Q: How can a binder grip a site that mixes greasy side chains with a strand edge, whose polar backbone needs hydrogen-bond partners? The target is a Pseudomonas gas vesicle protein, possibly one domain of it, and the design is an 81-residue minibinder.

Target: MQDHFLEGLISLVHNSPITFDITLTTPGGVIRGTLISTKEYFDRFAESFASAWPGEGGDVLRKSFNQWGDQRSVEGGFDAFVHLKNAHYLDGTGMFPVGPGVLWRGRVAEVSGYTLGQG

Starting binder: SRPLTDEELQRLMELVVEELKAKGVKSLVLRLSDGSEILLPLSDLTPEEVAKIIVEHFDRGDLVSIEADGKVVVRIDRKAN

Computed backbone of the complex, before any changes:
């Protein structure tokens, strides 16, 4: 079930420096993190990925992912995805991963529920 | 990216406050860049009034975060743009 409020939050993070701490219920489980824009997701992915590659190959990859994220942001269309930074899956035994959270993206249509905050 | 108008931002913040109030949140705390805090009791203020205060501080550039009953729900990341 999809409602307009989550779409509104996604619009806010696409169009401003505002982000939200949020917990989502998805088919893969309960995940928490900070809701971010598509551009920020791919910029962060590009930097993380490029820093793992030696030499100029890393710079080329970084630029490619930055350009991909910029194109998706400029299109202005509704992104069918929700993006998180510092994301952790939650279950009865704790958080996964232990330690720093990861970048995560998932389909908006697959979110069955959400709560603002990271409990 | 296209900047939100103040009217658009106001409306979206009203919806955020309405959702938090509907979920049982009793107060918001605005954390400002000088380290001070503004307590906004939701029993005494309408969502429109709360959103106005949020937008004023966002527009001044001194809003850092918003806490709902002690839990961070909004973060302002000025490096994102």

A: It has to match both chemistries at once. The structures and outcomes here all come from computer modelling of the interface, not from measurement. Residues belong to the binder unless marked as the target's.

Q: What do Glu19→Lys and Phe58→Tyr do?

A: Glu19, in the first helix, touches target Phe5; Phe58, in the second, touches target Pro17 and Ile18. The pair is predicted to diminish binding. Both replacements keep those partners, and contacts elsewhere are both gained and lost, leaving the cause unclear.

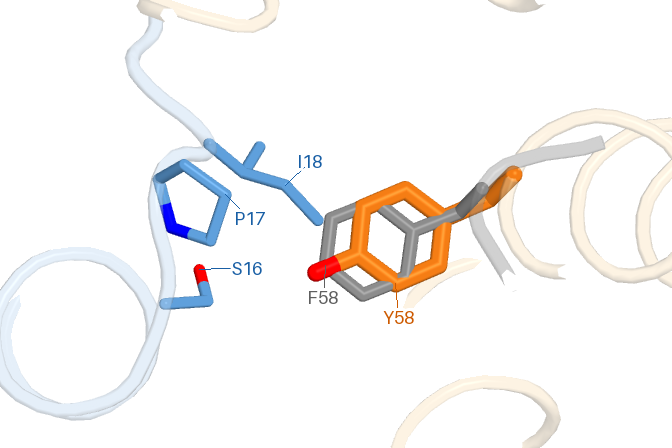
Phe58→Tyr beside target Pro17 and Ile18, with the old side chain gray, the new one orange and target residues blue. In every panel, a dashed line is a polar contact in that particular model; the description keeps to bonds found in a majority of the models.

Q: And Leu4→Gln with Leu20→Tyr?

A: Loop residue Leu4 rests against target Leu12 and Asn15, and helical Leu20 against target Leu116. Predicted binding diminishes. Tyr20 keeps its partner, while Gln4 trades packing for a hydrogen bond to target Ser11, possibly a poor exchange.

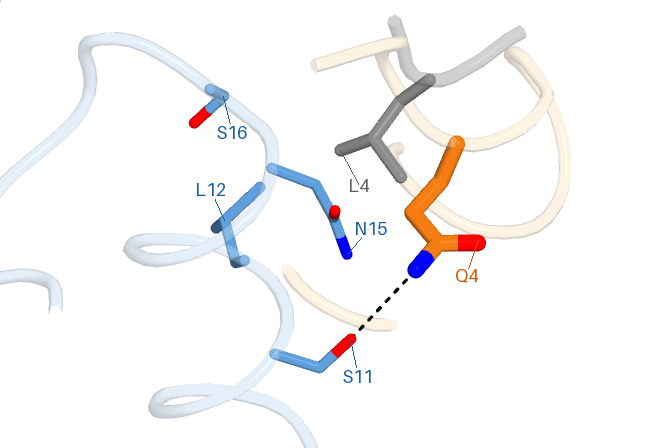
Leu4→Gln near target Ser11, Leu12 and Asn15.

Q: What about Arg2→Asp, Phe58→Trp and Ile76→Tyr?

A: Arg2 grazes target Asn15, while Phe58 and strand residue Ile76 share target Pro17 and Ile18. This variant is predicted to diminish binding greatly. It has no reliable placement, perhaps because the enlarged side chains crowd one patch.

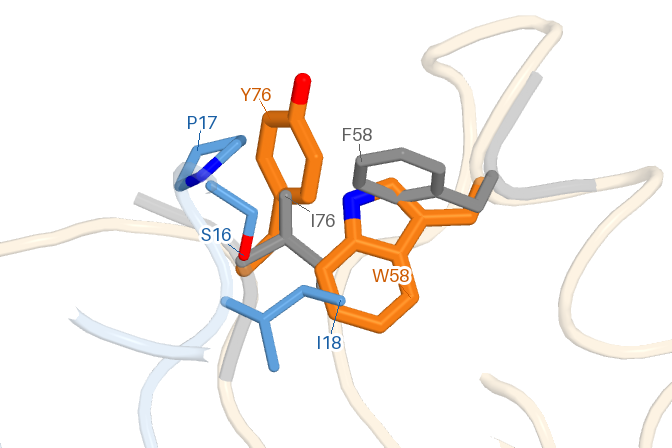
Phe58→Trp and Ile76→Tyr, overlaid on the parent's pose, by target Pro17 and Ile18.

Q: How do Phe58→Ile and Val74→Leu fare?

A: Phe58 covers target Pro17 and Ile18; Val74, on the pairing strand, meets target Phe20. Binding is expected to diminish. Leu74 adds target Ile18, but Ile58 loses target Pro17 and Arg75 stops packing against target Asp21. The phenyl ring's reach may matter.

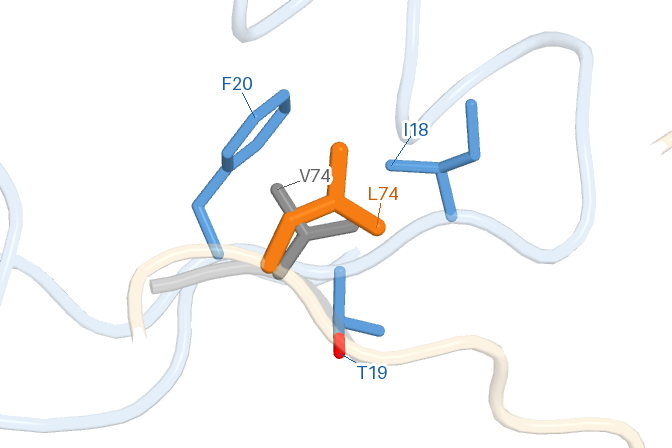
Val74→Leu beside target Ile18 and Phe20.

Q: What happens with Leu12→Tyr and Lys23→Gln?

A: In the first helix, Leu12 lies against target Gly8 and Leu12, and Lys23 brushes target Tyr114 and Thr115. These mutations are predicted to boost binding, and the variant becomes the parent. Tyr12 keeps the packing and hydrogen-bonds to target Ser11, while Gln23 stays peripheral. A ring tipped with a hydroxyl plausibly suits this partly polar patch, though either mutation could be responsible.

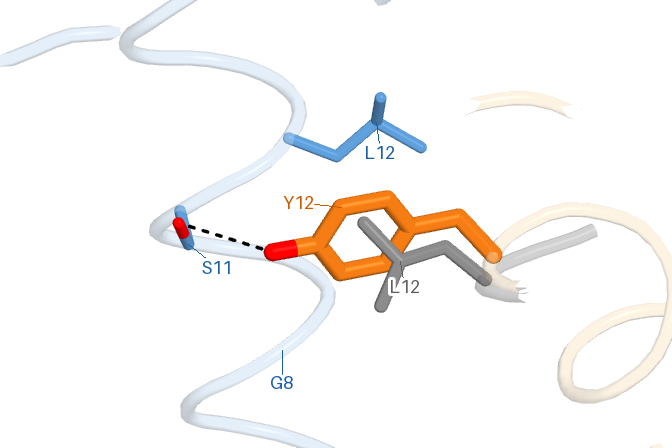
Leu12→Tyr among target Gly8, Ser11 and Leu12.

Q: And Tyr12→His, Leu20→Trp and Asp77→Val?

A: Tyr12 has those contacts, and Leu20 touches target Leu116. Loop residue Asp77 bonds to target Pro17 through the backbone and forms a salt bridge with target Lys85. Modelled binding diminishes sharply. No dependable pose emerges, so added bulk and lost charge are only possible causes.

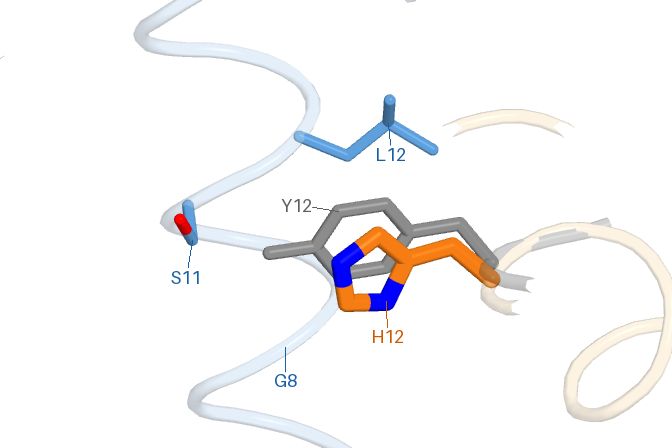
Tyr12→His, overlaid on the parent's pose, near target Gly8, Ser11 and Leu12.

Q: What of Ser1→Arg, Glu19→Ser and Gln23→Leu?

A: Ser1 touches target His14, Glu19 meets target Phe5, and Gln23 skims target Tyr114 through Leu116. The prediction is greatly diminished binding. Arg1 adds a hydrogen bond to the backbone of target His14, Ser19 keeps its partner, and Leu23 skims only target Thr115. These shifts do not explain so large a drop.

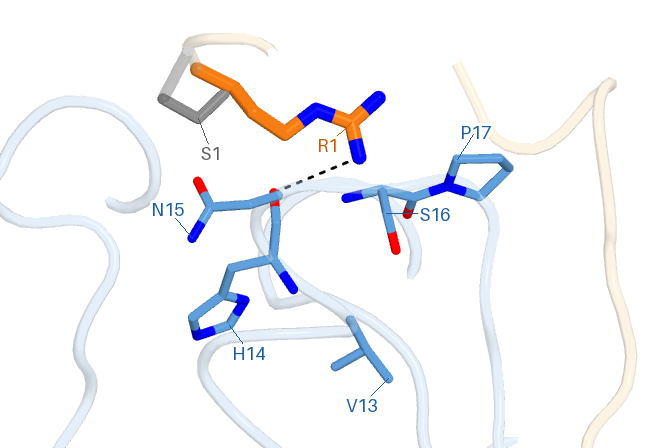
Ser1→Arg near target His14 and Asn15.

Q: What follows from Tyr12→Ser and Arg75→Ile?

A: Tyr12 contacts target Gly8, Ser11 and Leu12; strand residue Arg75 has backbone bonds to target Thr19 and a salt bridge with target Asp21. Predicted binding is about unchanged, and the parent stays. Ser12 retains only target Leu12, and Ile75 only the backbone bonds, suggesting that neither lost polar link is essential.

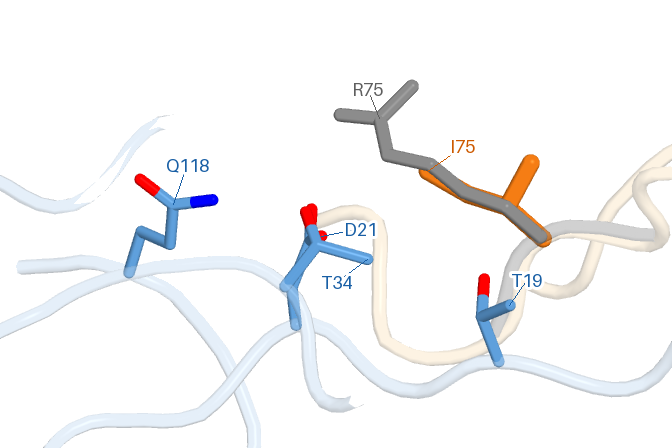
Arg75→Ile beside target Thr19 and Asp21.

Q: And Leu15→Arg with Glu19→Arg?

A: Both original residues lean on target Phe5 from the first helix. Computed binding holds roughly level, so the parent remains. Both arginines keep that contact, and Arg19 adds a salt bridge to target Asp3 and hydrogen bonds to target Tyr114. The cost of stripping water from charged groups may offset these gains.

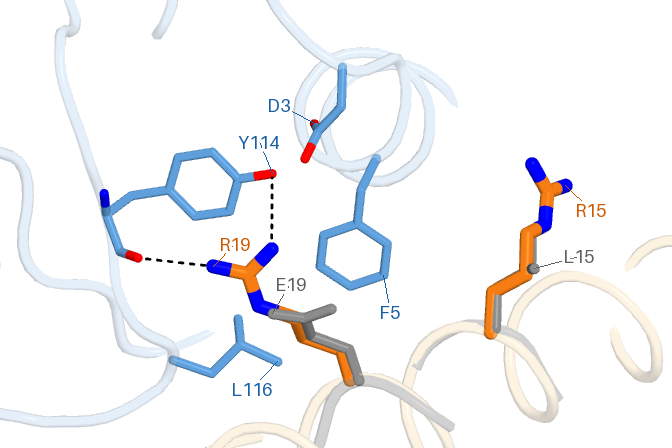
Leu15→Arg and Glu19→Arg near target Asp3, Phe5 and Tyr114.

Q: How about Val73→Ile and Asp77→Ile?

A: Strand residue Val73 pairs backbones with target Asp21 and touches target Leu116; Asp77 sits near target Lys85 and Glu40. The variant is predicted to diminish binding. Backbone bonds persist and Ile77 meets target Thr19, but losing the lysine's attraction may outweigh escaping the glutamate's repulsion. Ile73 could also contribute.

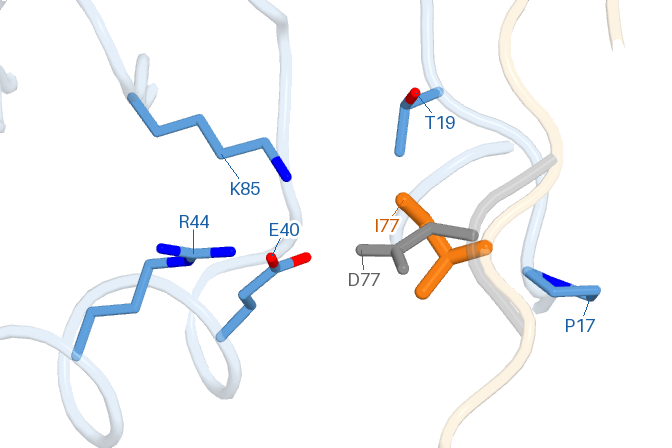
Asp77→Ile among target Thr19, Glu40 and Lys85.

Q: What do Leu4→Met, Tyr12→His and Val16→Arg do?

A: Leu4 touches target Asn15, Tyr12 sits by target Ser11, and helical Val16 nestles against target Phe5 and Phe20. Expected binding diminishes steeply. The binder cannot be placed with confidence; forcing a charge against those nonpolar rings is a plausible cause.

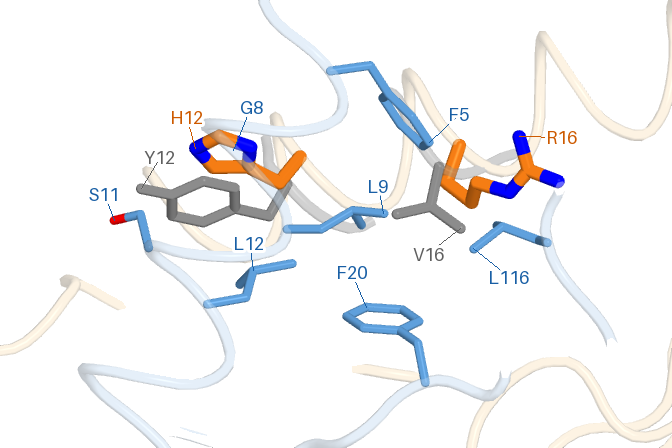
Val16→Arg and Tyr12→His near target Phe5, Ser11 and Phe20.

Q: And Gln23→Met with Val74→Ser?

A: Gln23 lightly contacts target Tyr114 through Leu116, and Val74 meets target Phe20. Together they diminish predicted binding. Met23 remains peripheral, while Ser74 keeps its partner and bonds to the backbone of target Thr19. A small polar group probably covers the phenyl ring less well.

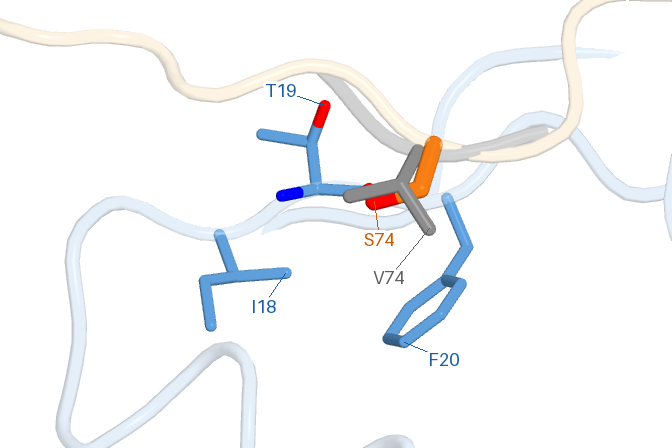
Val74→Ser beside target Thr19 and Phe20.

Q: What about Glu19→Asp and Arg75→Ser?

A: Glu19 rests on target Phe5, and Arg75 pairs its charge with target Asp21. Binding is predicted to diminish. Asp19 hardly reaches the ring, and Ser75 keeps only backbone bonds. Since an earlier variant tolerates losing that salt bridge, shortening residue 19 may matter more.

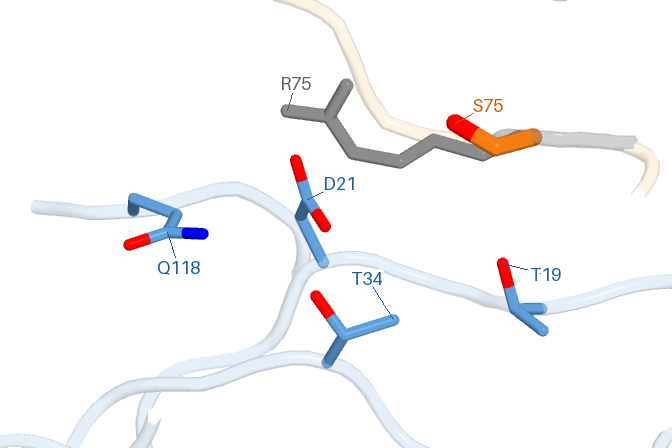
Arg75→Ser beside target Thr19 and Asp21.

Q: How do Leu15→Ala, Asp59→Asn and Val72→Pro fare?

A: Leu15 touches target Phe5, helical Asp59 has no lasting target contact, and strand residue Val72 grazes target Asp21 and Gly117. Modelled binding gets a boost, making this the parent. The replacements keep similar contacts. Elsewhere, Arg2 bonds to target Asn15, and Glu19 and Gln23 engage target Leu116, while Val73 and Arg75 lose some packing. The binder may settle differently, but no single mutation can be credited.

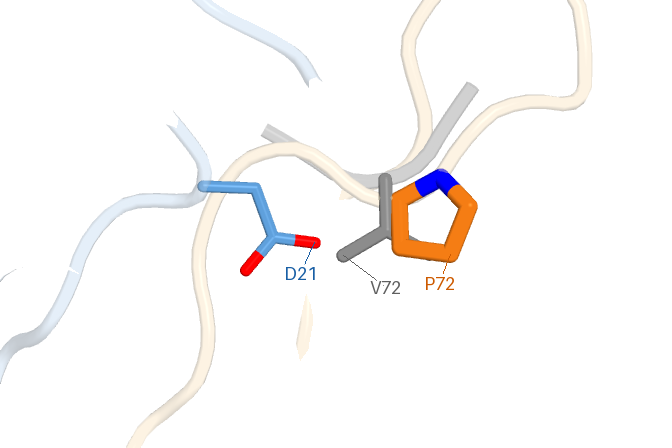
Val72→Pro near target Asp21.

Q: And Phe58→Trp, Val73→Tyr and Arg75→Asn?

A: Phe58 covers target Pro17 and Ile18, while Val73 and Arg75 pair with the target strand. This set is predicted to diminish binding severely. No trustworthy pose results, as with the earlier Trp58 variant, so crowding is a possibility.

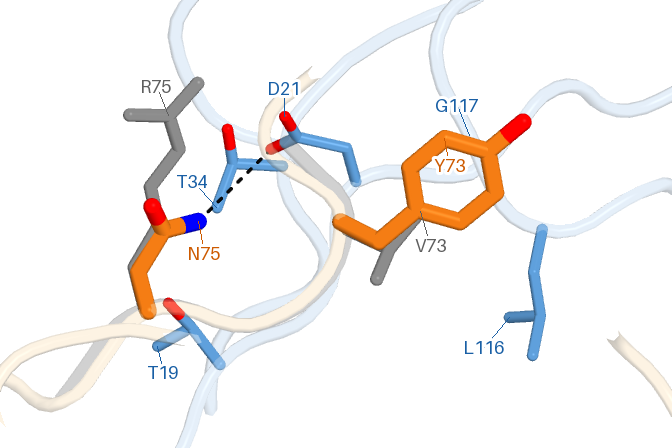
Arg75→Asn and Val73→Tyr near target Thr19, Asp21 and Leu116.

Q: What comes of Glu19→Ile and Val73→Ile?

A: Glu19 touches target Phe5 and Leu116; Val73 pairs backbones with target Asp21. Computed binding diminishes greatly. The same contacts survive and offer no explanation, although both variants containing Ile73 fall behind their parents.

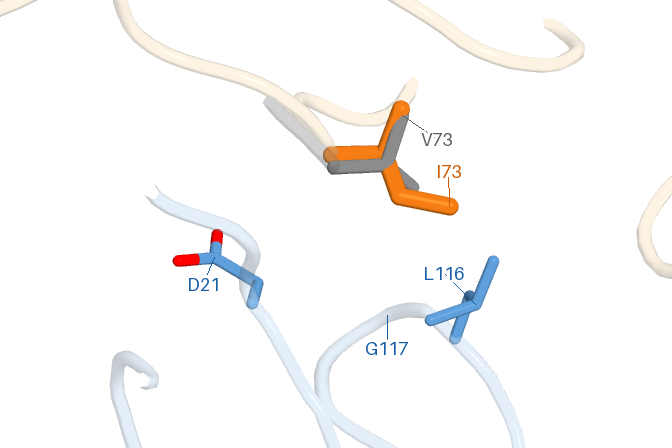
Val73→Ile beside target Asp21 and Leu116.

Q: What about Glu19→Gln and Asn81→Phe?

A: Glu19 lies against target Phe5 and Leu116, while Asn81, at the chain's end, has no stable partner. A boost in binding is predicted, and this becomes the parent. Gln19 keeps the packing without the charge, Phe81 covers target Asn15, Ser16 and Pro17, and Ala80 reaches target Glu40. Neutrality beside nonpolar groups and an anchored tail could both help.

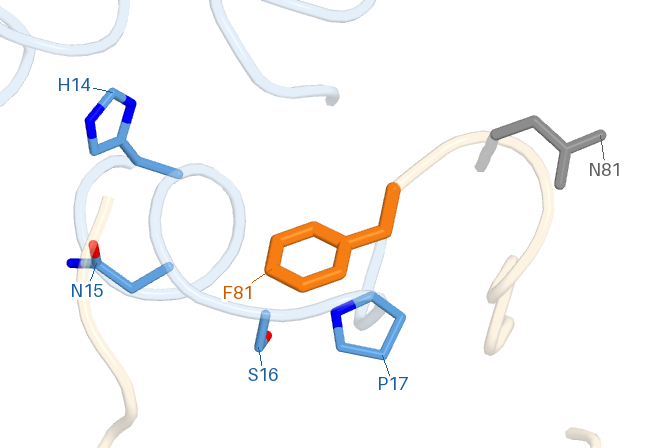
Asn81→Phe, with the old binder overlaid on the new pose, near target Asn15, Ser16 and Pro17.

Q: And Tyr12→Phe, Arg78→Ile and Phe81→Leu?

A: Tyr12 hydrogen-bonds to target Ser11, and tail residues Arg78 and Phe81 both touch target Pro17. These mutations are expected to diminish binding. Phe12 keeps its packing without the hydrogen bond, while Ile78, Ala80 and Leu81 lose their hold. Releasing the tail may account for the decline.

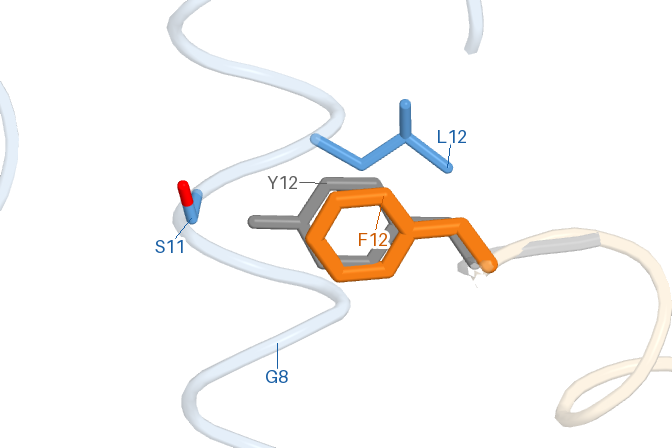
Tyr12→Phe among target Gly8, Ser11 and Leu12.

Q: Which design comes out best overall?

A: The one carrying Leu12→Tyr, Leu15→Ala, Glu19→Gln, Lys23→Gln, Asp59→Asn, Val72→Pro and Asn81→Phe. Together these are predicted to boost binding greatly over the start, with a confidently modelled interface.

Its sequence: SRPLTDEELQRYMEAVVEQLKAQGVKSLVLRLSDGSEILLPLSDLTPEEVAKIIVEHFNRGDLVSIEADGKPVVRIDRKAF

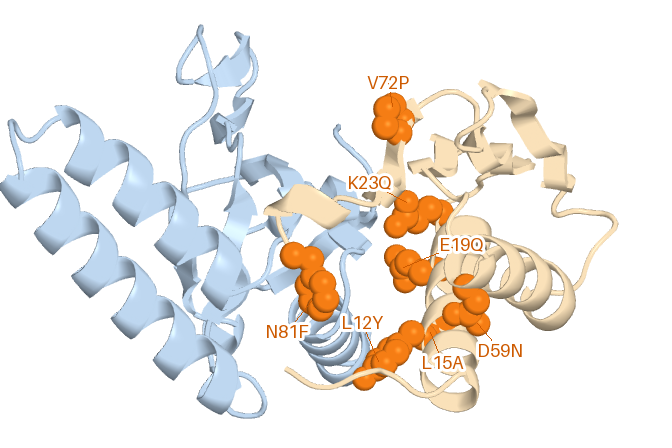
The whole final complex, with the target pale blue, the binder pale orange and side chains that differ from the start as orange spheres.

Q: So what does this target want from a binder?

A: The predictions favor backbone pairing from positions 73, 75 and 77 to target Asp21, Thr19 and Pro17, flanked by nonpolar packing. That means Val16 and Val74 on target Phe20, Leu20 on target Leu116, and Phe58 and Ile76 on target Pro17 and Ile18. They also favor Gln19 by target Phe5, Asp77 near target Lys85, an aromatic ring at 81 and Tyr12 by target Ser11, though the side chains at 12 and 75 appear negotiable.

They disfavor extra bulk at 20, 58, 73 and 76, charge at 16, serine at 74, and short or beta-branched replacements at 19. Because every variant combines mutations, each of these preferences is an inference, and extra hydrogen bonds alone do not ensure stronger predicted binding.